Antibody Fv design against a phage-related protein from Persephonella

This site mixes hydrophobic side chains with acidic and basic ones, so a binder has to cover the greasy patches without burying a charge that has no partner. The target is a phage-related protein from Persephonella, possibly a single domain of it, and the binder is an antibody Fv. All structures here are computed, and every effect on binding is a prediction drawn from them rather than a measurement.

Target sequence: MAEILVLTDDKVYRLYILDSVVKDIDKLKDKRSIKSIKIGIGRLAERIPNKPEQWESIKGCENLFELKIKPYRLACYVKGMDILILHIWRVQKNMSKQKRVDIEKACRIAKEVKDEFEKLVRGI

Starting Fv: VH: EVKLVESGGDLVKPGGSLKLSCAASGFLSIFARLSWVRQTPDKRLEWVATIEVDDDETYYPDSVKGRFTISRDNAKNTLYLQIDSLKSEDTAIYFCARSIYKNPFDYWGQGTSVTVSS VL: DIVMTQSPATLSVTPGDRVSLSCRASQTIRAFLHWYQQKSHESPRLLIKFGSQLLSGIPSRFSGSGSGSDFTLSINSVEPEDVGVYYCQNNFGNSYTFGGGTKLEIK

Co-folded model of the target and the binder:
């Protein structure tokens, strides 16, 4: 089971991230991509984007959304003001099968961590 | 896996200066914070400095502000603590430690001993 | 600054005893309270984060409870290897403060 890490405690939204996602971000070769992802996560702490080009619900998965930081997507589980980043993937052109695989993975992860996340949120 | 090894502790006179090092091996996350925590002879633990790996933003408690300077050399993967105007109350074992943002210290070094004595 | 007060200062017990270690913050720190164990001649080791979350590899006899300003570390059956000093630590905001520690010893 991946560990839930706390990212913020004094912003509009309280953000959390799985340690597996941190490791995935840190494995990216491109330093500019890593910086862009960190900036995008920081902006999420202040405001949920209101445009589908930036933020979109994931159909079939309760409370799960995509944060879009081109060319990456971050799966975010939302409970009120608490947001858990639980999966990251790169979108490639004409790869709809890969998108379905990553969406299904995000849904599975959300089910696996839901109870632990809600317990942590209650104590915060 | 992260491994932290401190060095540079010494016996020094009051008013002197000392620079401690902490060599990091393994992967440091862009989300990491690196900190110095000291343990005085009475076994109390005291945080003395933090630096963020991403942007080198620094934080200090008021008790050491102005005398302690934390810094990093990213190319060497090394953390430093410069201690100026040493006082007897700075006598301690100095640990470096890692955290991910608002999480507790999950990796600690073995410590390096500083003794300030006339 | 947030003051962390631990009690008792020393706890002498027999193996098999259930023990509780107290940590009180001078103001609410919500759940930003963590517990460390330090054995003789070793570095501190993280046991519990955010009041109650047991770290992987830590024996299940350890547990944490509390939120706000009053926190408890419990060991439900002390073993000789548990000898050491236990520290609570808050990281609420951008500061880190430790309690004075509780020394656990076997008589």
């Amino acid at each position: 089971m991946a560990e839930i890490l706390v990212l913020t405690d004094d912003k509009v939204y309280r953000l959390y991230i799985l340690d597996s996602v941190v490791k995935d971000i840190d494995k990216l070769k491109d330093k500019r991509s890593i910086k862009s992802i960190k900036i995008g996560i920081g902006r999420l702490a202040e405001r949920i984007p209101n445009k589908p080009e930036q933020w979109e619900s994931i159909k079939g998965c309760e409370n799960l959304f995509e944060l879009k930081i081109k060319p990456y997507r971050l799966a975010c589980y939302v409970k009120g003001m608490d947001i858990l980043i639980l999966h990251i993937w790169r979108v490639q052109k004409n790869m709809s099968k890969q998108k379905r695989v990553d969406i299904e993975k995000a849904c599975r992860i959300a089910k696996e961590v839901k109870d632990e996340f809600e317990k942590l949120v209650r104590g915060i | 896996e992260v491994k932290l090894v401190e060095s540079g502790g010494d016996l020094v006179k009051p008013g002197g200066s000392l620079k401690l090092s902490c060599a990091a091996s393994g992967f440091l996350s862009i989300f990491a914070r690196l900190s110095w925590v000291r343990q005085t002879p009475d076994k109390r633990l005291e945080w003395v400095a933090t630096i963020e790996v991403d942007d080198d933003e620094t934080y200090y408690p008021d008790s050491v502000k102005g005398r302690f300077t934390i810094s990093r050399d990213n190319a060497k993967n090394t953390l430093y603590l410069q201690i100026d105007s040493l006082k007897s109350e700075d006598t301690a074992i100095y640990f470096c430690a890692r955290s991910i943002y608002k999480n507790p210290f999950d990796y600690w070094g073995q410590g390096t001993s500083v003794t300030v004595s006339s | 600054d947030i003051v962390m007060t631990q009690s008792p200062a020393t706890l002498s017990v027999t193996p098999g005893d259930r023990v509780s270690l107290s940590c009180r913050a001078s103001q609410t720190i919500r759940a930003f309270l963590h517990w460390y164990q330090q054995k003789s001649h070793e570095s501190p080791r993280l046991l519990i984060k955010f009041g109650s979350q047991l770290l992987s590899g830590i024996p299940s006899r350890f547990s944490g409870s509390g939120s706000g300003s009053d926190f408890t570390l419990s060991i439900n059956s002390v073993e000789p290897e548990d000898v050491g000093v236990y520290y609570c630590q808050n990281n609420f905001g951008n500061s880190y403060t430790f309690g004075g520690g509780t020394k656990l010893e076997i008589k």

Numbering runs sequentially along each chain and follows no antibody scheme. Binder residues carry VH or VL, and all others belong to the target. Each variant is built on the reference, the best design up to that point, and compared with it.

At the start, VH CDR-H1 lies against target helix residues V22, I25, D26, I34 and K38. CDR-H3 runs along strand residues L5 and V6 and on to loop residues L7 and D9. VL reaches E3, V6, D9 and the C-terminal L120, G123 and I124.

Once the VL F32Y variant is considered, binding is expected to stay level with the reference. This CDR-L1 ring rests against target D9 and I124. Tyrosine keeps that seat and adds a hydrogen bond to D9, while VL A31 gains a backbone bond with G123. An aspartate is already well solvated, which may be why a new partner brings no clear benefit. Phenylalanine stays.

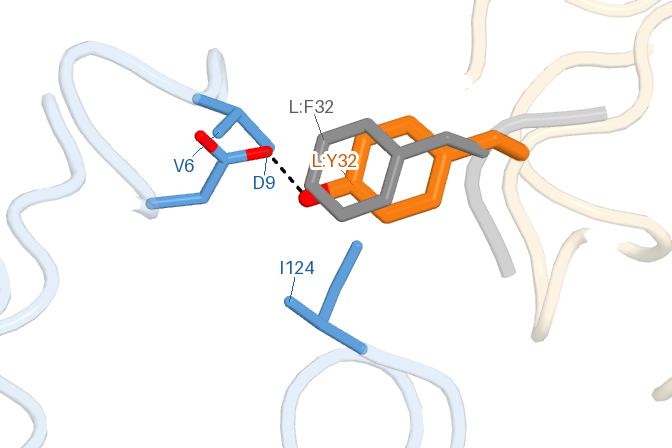
VL F32Y beside target V6, D9 and I124, with the old side chain gray, the new one orange and target residues blue. In every panel, a dashed line is a polar contact in that particular model; the text counts only contacts that most of the models share.

VH D54E/VL A31L leaves predicted binding essentially unchanged. In CDR-H2, aspartate forms salt bridges with target K35 and K38, whereas the longer glutamate keeps only K38. The CDR-L1 leucine extends alanine's contact with G123 to include I124. Elsewhere, VL G93 gains a backbone hydrogen bond to D9 and VL K49 loses its bond to the I4 backbone. Gains and losses may cancel, and neither substitution is kept.

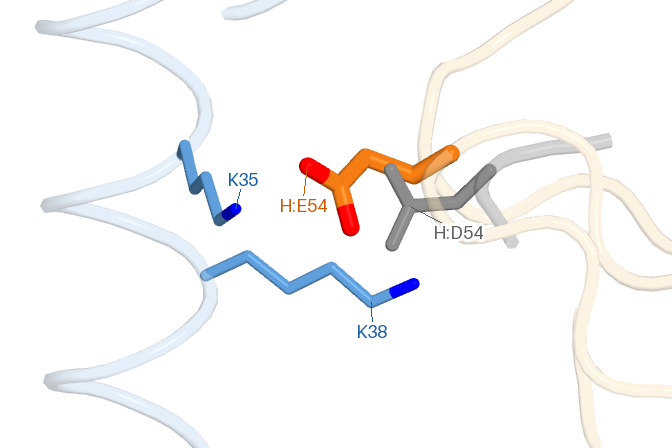
VH D54E with target K35 and K38.

Note on VH F31L/K102S: predicted binding goes down. The CDR-H1 phenylalanine covers target V22 and I25, while leucine trades I25 for K38. In CDR-H3, serine still touches V6 and bonds to it backbone to backbone, but cannot replace lysine's salt bridge with D9. Either the reduced hydrophobic cover or the missing charge pair could be responsible. Both are discarded.

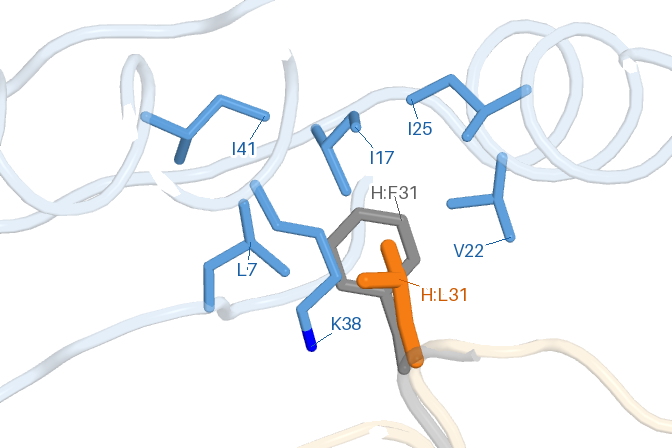
VH F31L among target L7, I17, V22, I25, K38 and I41.

The interaction made by the VH I100V/VL F32I variant is predicted to keep the strength of the reference. Both side chains shrink and draw back: valine only grazes target L5 and V6, and isoleucine only brushes D9 and I124. New contacts may compensate, since VH K102 gains a salt bridge with D10 and VL R30 reaches I124. The reference stands.

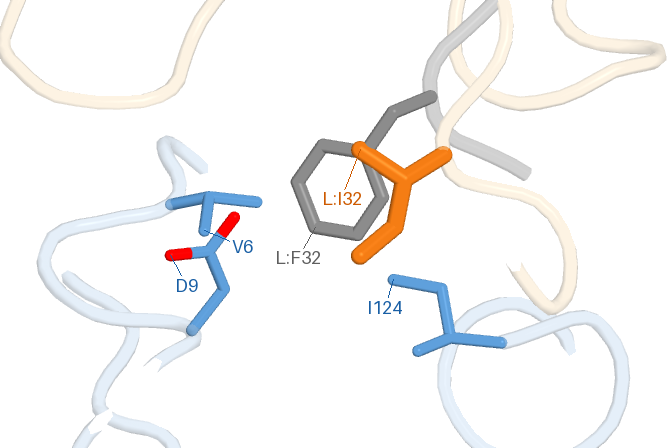
VL F32I with target V6, D9 and I124.

As for VH I30K, the binder is predicted to end up binding better. Isoleucine at this CDR-H1 position lies against target I34 and K38, with its backbone hydrogen-bonded to D26. Lysine retains I34 and the D26 bond, and its backbone now bonds to K38 too. Farther away, VH K102 picks up L7, VL F32 picks up V6, and VL R30 bonds to the D9 backbone. The lysine makes no salt bridge, so the gain may come from better overall seating. This variant becomes the reference.

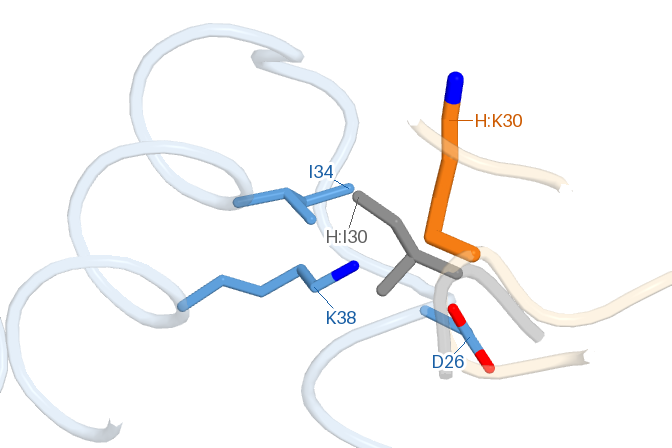
VH I30K with target D26, I34 and K38.

With VH F27L/S29N in place, binding is expected to decrease relative to the reference. Both original CDR-H1 residues address target D26, phenylalanine by lying against it and serine through a hydrogen bond. Leucine moves to K23, and asparagine touches V22 and D26 without bonding. A looser hold on D26 is a plausible cause, and the pair is dropped.

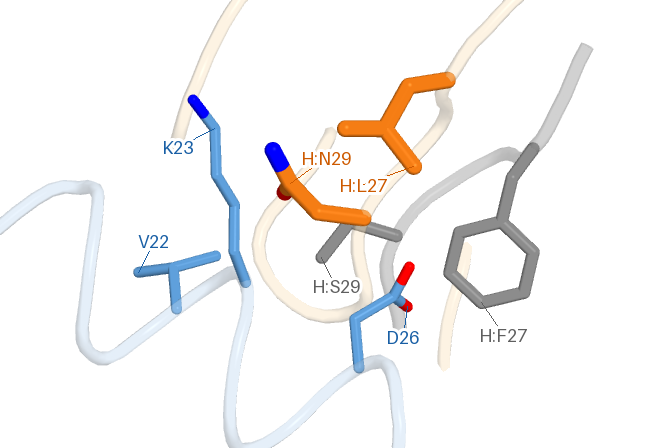
VH F27L/S29N with target V22, K23 and D26.

VH Y101W/VL F92P weakens predicted binding. The larger CDR-H3 tryptophan meets target L7 just as tyrosine does, with no new partner. Proline in CDR-L3 gives up phenylalanine's contact with D9, and neighboring VL G93 loses its backbone hydrogen bond to that aspartate. Proline's restricted backbone may reshape the loop, though tryptophan's bulk could also contribute. Neither is retained.

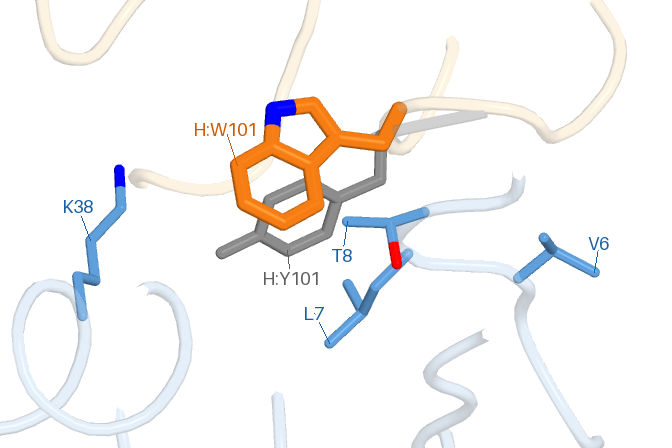
VH Y101W with target V6, L7, T8 and K38.

Note on VH I100T/VL F32G: predicted binding goes down sharply. In the reference, the VH isoleucine only skims target L5 and V6, while the VL ring spans V6, D9 and I124. The variant cannot be placed reliably on the target, so there are no new contacts to read. Removing the whole ring is the likelier cause, but the polar threonine is not tested separately. The reference is unchanged.

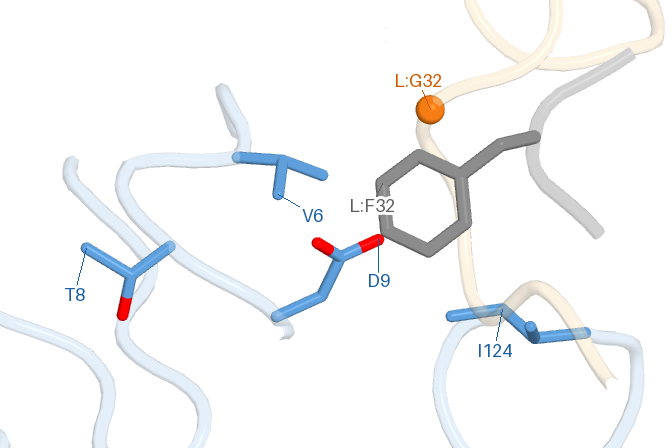
VL F32G with target V6, T8, D9 and I124.

The interaction made by the VH S29H/VL F32I variant is predicted to lose much of its strength against the reference. Histidine preserves serine's hydrogen bond to target D26 and adds contact with V22. Isoleucine holds only D9, letting go of V6 and I124, while VH K102 loses L7 and T8 and VL F92 loses D9. Since VL F32I is tolerated in the earlier pairing, its cost may depend on context, or histidine may fit poorly despite its contacts. Both are set aside.

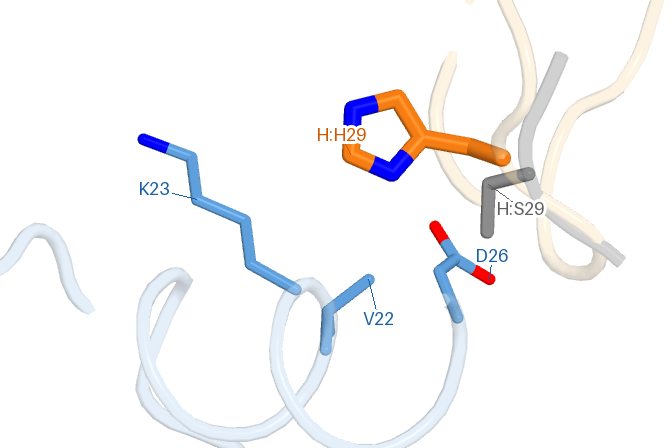
VH S29H with target V22, K23 and D26.

As for VL R30Q/F50L, the modeled binder ends up binding about as well as before. The CDR-L1 arginine bonds to the target D9 backbone but sits near the like charge of R14. Glutamine gives up both the bond and the repulsion, and leans on I124. In CDR-L2, leucine keeps phenylalanine's V6 contact and exchanges I124 for L120. These look like even trades, and the reference stays.

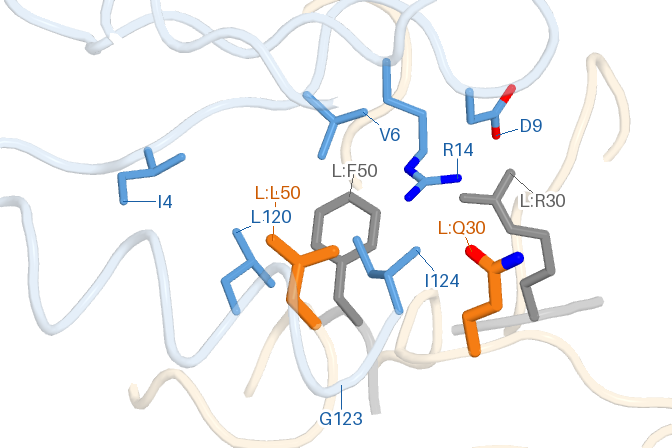
VL R30Q/F50L with target I4, V6, D9, R14, L120, G123 and I124.

Once VH E57A is considered, binding is expected to stay level with the reference. Neither glutamate nor alanine at this CDR-H2 position makes a lasting contact with the target, so the charge appears dispensable. With nothing gained, glutamate remains.

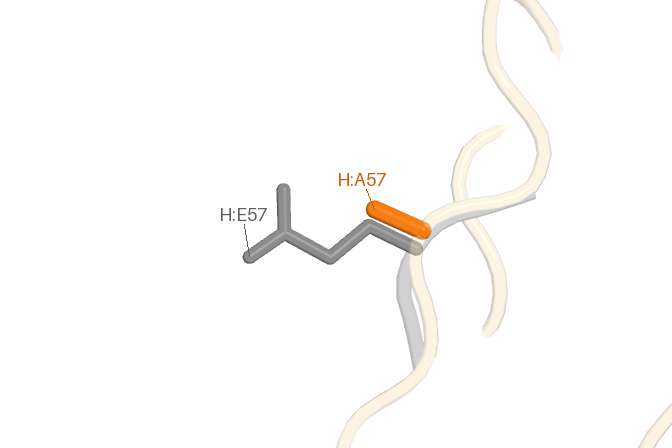
VH E57A, with no target residue near enough to draw.

VH N103L/VL R30V greatly weakens predicted binding. The CDR-H3 asparagine sits against target L5 and V6 and hydrogen-bonds to the V6 backbone, while the arginine bonds to the D9 backbone. Neither replacement side chain can make such bonds, and the model finds no dependable arrangement of the complex. Because VL R30Q is tolerated in its own pairing, suspicion falls more on losing the asparagine, although valine could matter too. Neither is kept.

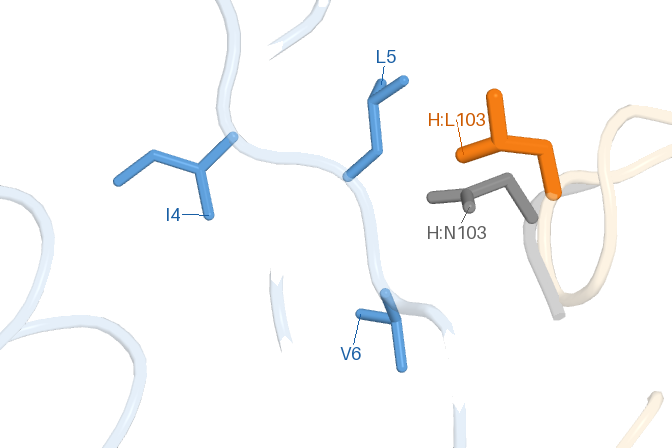
VH N103L with target I4, L5 and V6.

Note on VH S99N/VL L55V: predicted binding goes up. These positions, in CDR-H3 and CDR-L2 respectively, do not consistently touch the target before or after substitution, so contacts do not explain the result. An indirect effect on loop shape is possible. Both substitutions enter the reference.

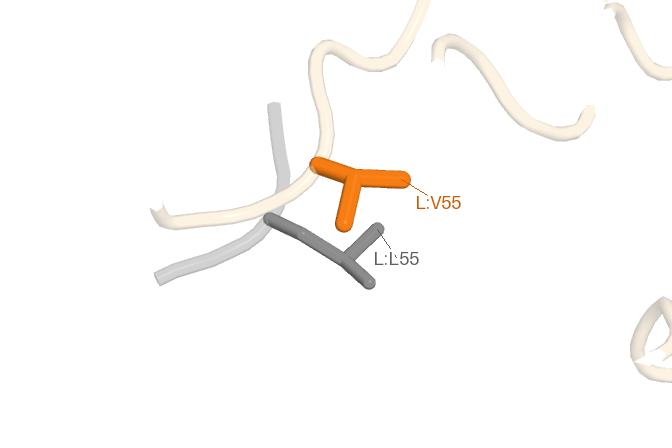
VL L55V, with no target residue near enough to draw.

The interaction made by the VH S29R/VL A31D variant is predicted to keep the strength of the reference. Arginine replaces serine's hydrogen bond to target D26 with salt bridges to D19 and D26, but comes close to the positive K23. Aspartate keeps alanine's I124 contact and pairs with R14. Meanwhile VH K30 loses its bond to K38, VH F31 loses V22 and VL F50 loses I124. Those losses and the cost of desolvating charges may offset the salt bridges. The pair is not adopted.

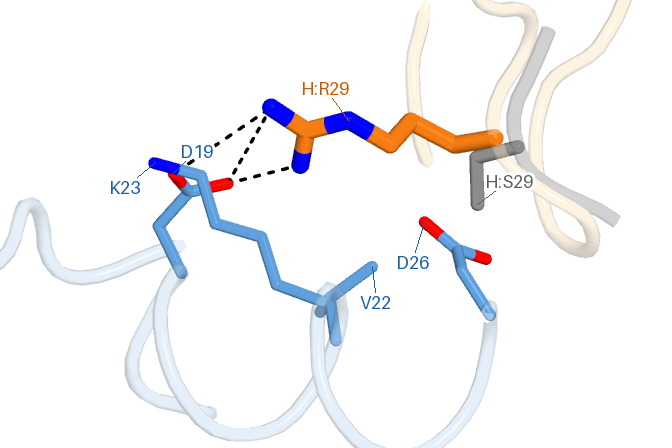
VH S29R with target D19, V22, K23 and D26.

As for VH Y101Q/VL G93N, the binder is expected to end up binding better. Glutamine maintains tyrosine's contact with target L7, so that contact needs no ring. In CDR-L3, asparagine preserves glycine's backbone hydrogen bond to D9 and adds a side chain against D10. Wider coverage of this acidic loop may help, but the credit cannot be divided. Both are carried forward.

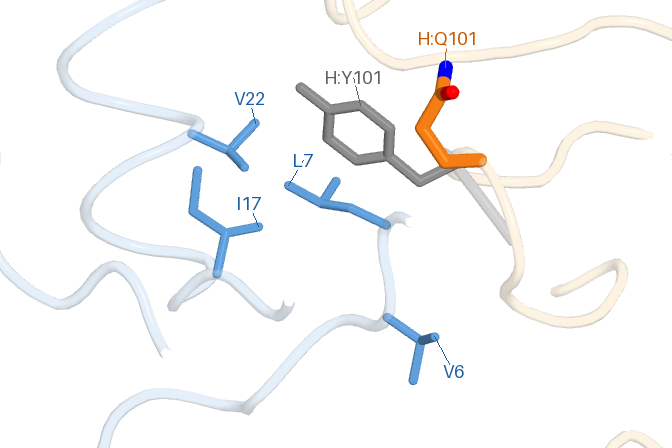
VH Y101Q with target V6, L7, I17 and V22.

With VH F27L/F31L in place, binding is expected to fall far below the reference. VH L27 still touches target D26, as the phenylalanine does. VH F31 spans L7, V22, I25 and K38, but its leucine replacement retains only K38. VH K102 also loses L7, and VL R30 its bond to the D9 backbone. Uncovering the hydrophobic patch is the most evident explanation, though neither substitution is ever tested alone. Both phenylalanines stay.

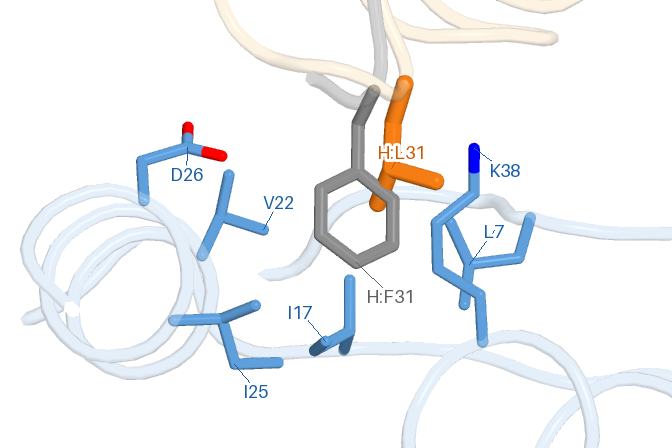
VH F31L among target L7, I17, V22, I25, D26 and K38.

The best design overall carries VH I30K/S99N/Y101Q and VL L55V/G93N. Its predicted binding is far better than that of the starting Fv, and its interface is modeled with confidence.

Final Fv: VH: EVKLVESGGDLVKPGGSLKLSCAASGFLSKFARLSWVRQTPDKRLEWVATIEVDDDETYYPDSVKGRFTISRDNAKNTLYLQIDSLKSEDTAIYFCARNIQKNPFDYWGQGTSVTVSS VL: DIVMTQSPATLSVTPGDRVSLSCRASQTIRAFLHWYQQKSHESPRLLIKFGSQLVSGIPSRFSGSGSGSDFTLSINSVEPEDVGVYYCQNNFNNSYTFGGGTKLEIK

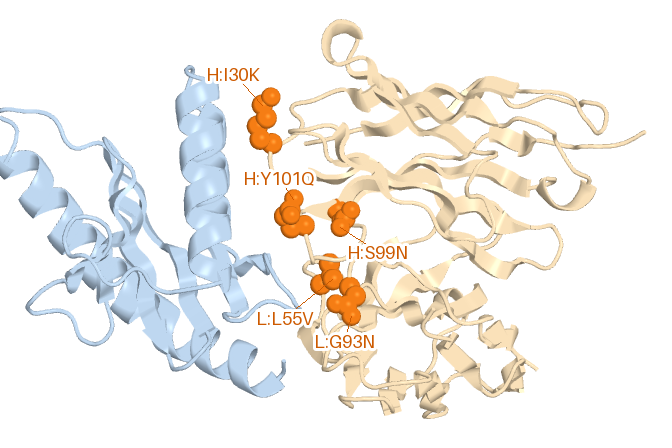
The final complex, with the target pale blue, the binder pale orange and side chains that differ from the start as orange spheres.

On the helical side of the target, the predictions favor an aromatic ring at VH 31 over L7, V22 and I25, and lysine at VH 30 against I34, with its backbone bonded to D26 and K38. Phenylalanine at VH 27 and a small hydrogen-bonding residue at VH 29 attend to D26, while an acid at VH 54 pairs with K38.

Along the strand and acidic loop, they favor asparagine at VH 103 for the V6 backbone, lysine at VH 102 for D9, and phenylalanine or tyrosine at VL 32 by D9 and I124. A hydrophobic residue at VL 50 covers V6, and framework VL K49 pairs with E3. VL F92 lies against D9, and amide side chains at VH 101 and VL 93 are favored together, as are VH N99 and VL V55 away from the contact surface.

The predictions argue against shrinking the CDR-H1 rings, stripping VL 32 to glycine, putting proline at VL 92, or removing the polar groups of VH 102 and 103, although all this evidence comes from paired substitutions. Extra hydrogen bonds and salt bridges do not guarantee a predicted gain, and seem of little use when they displace existing contacts.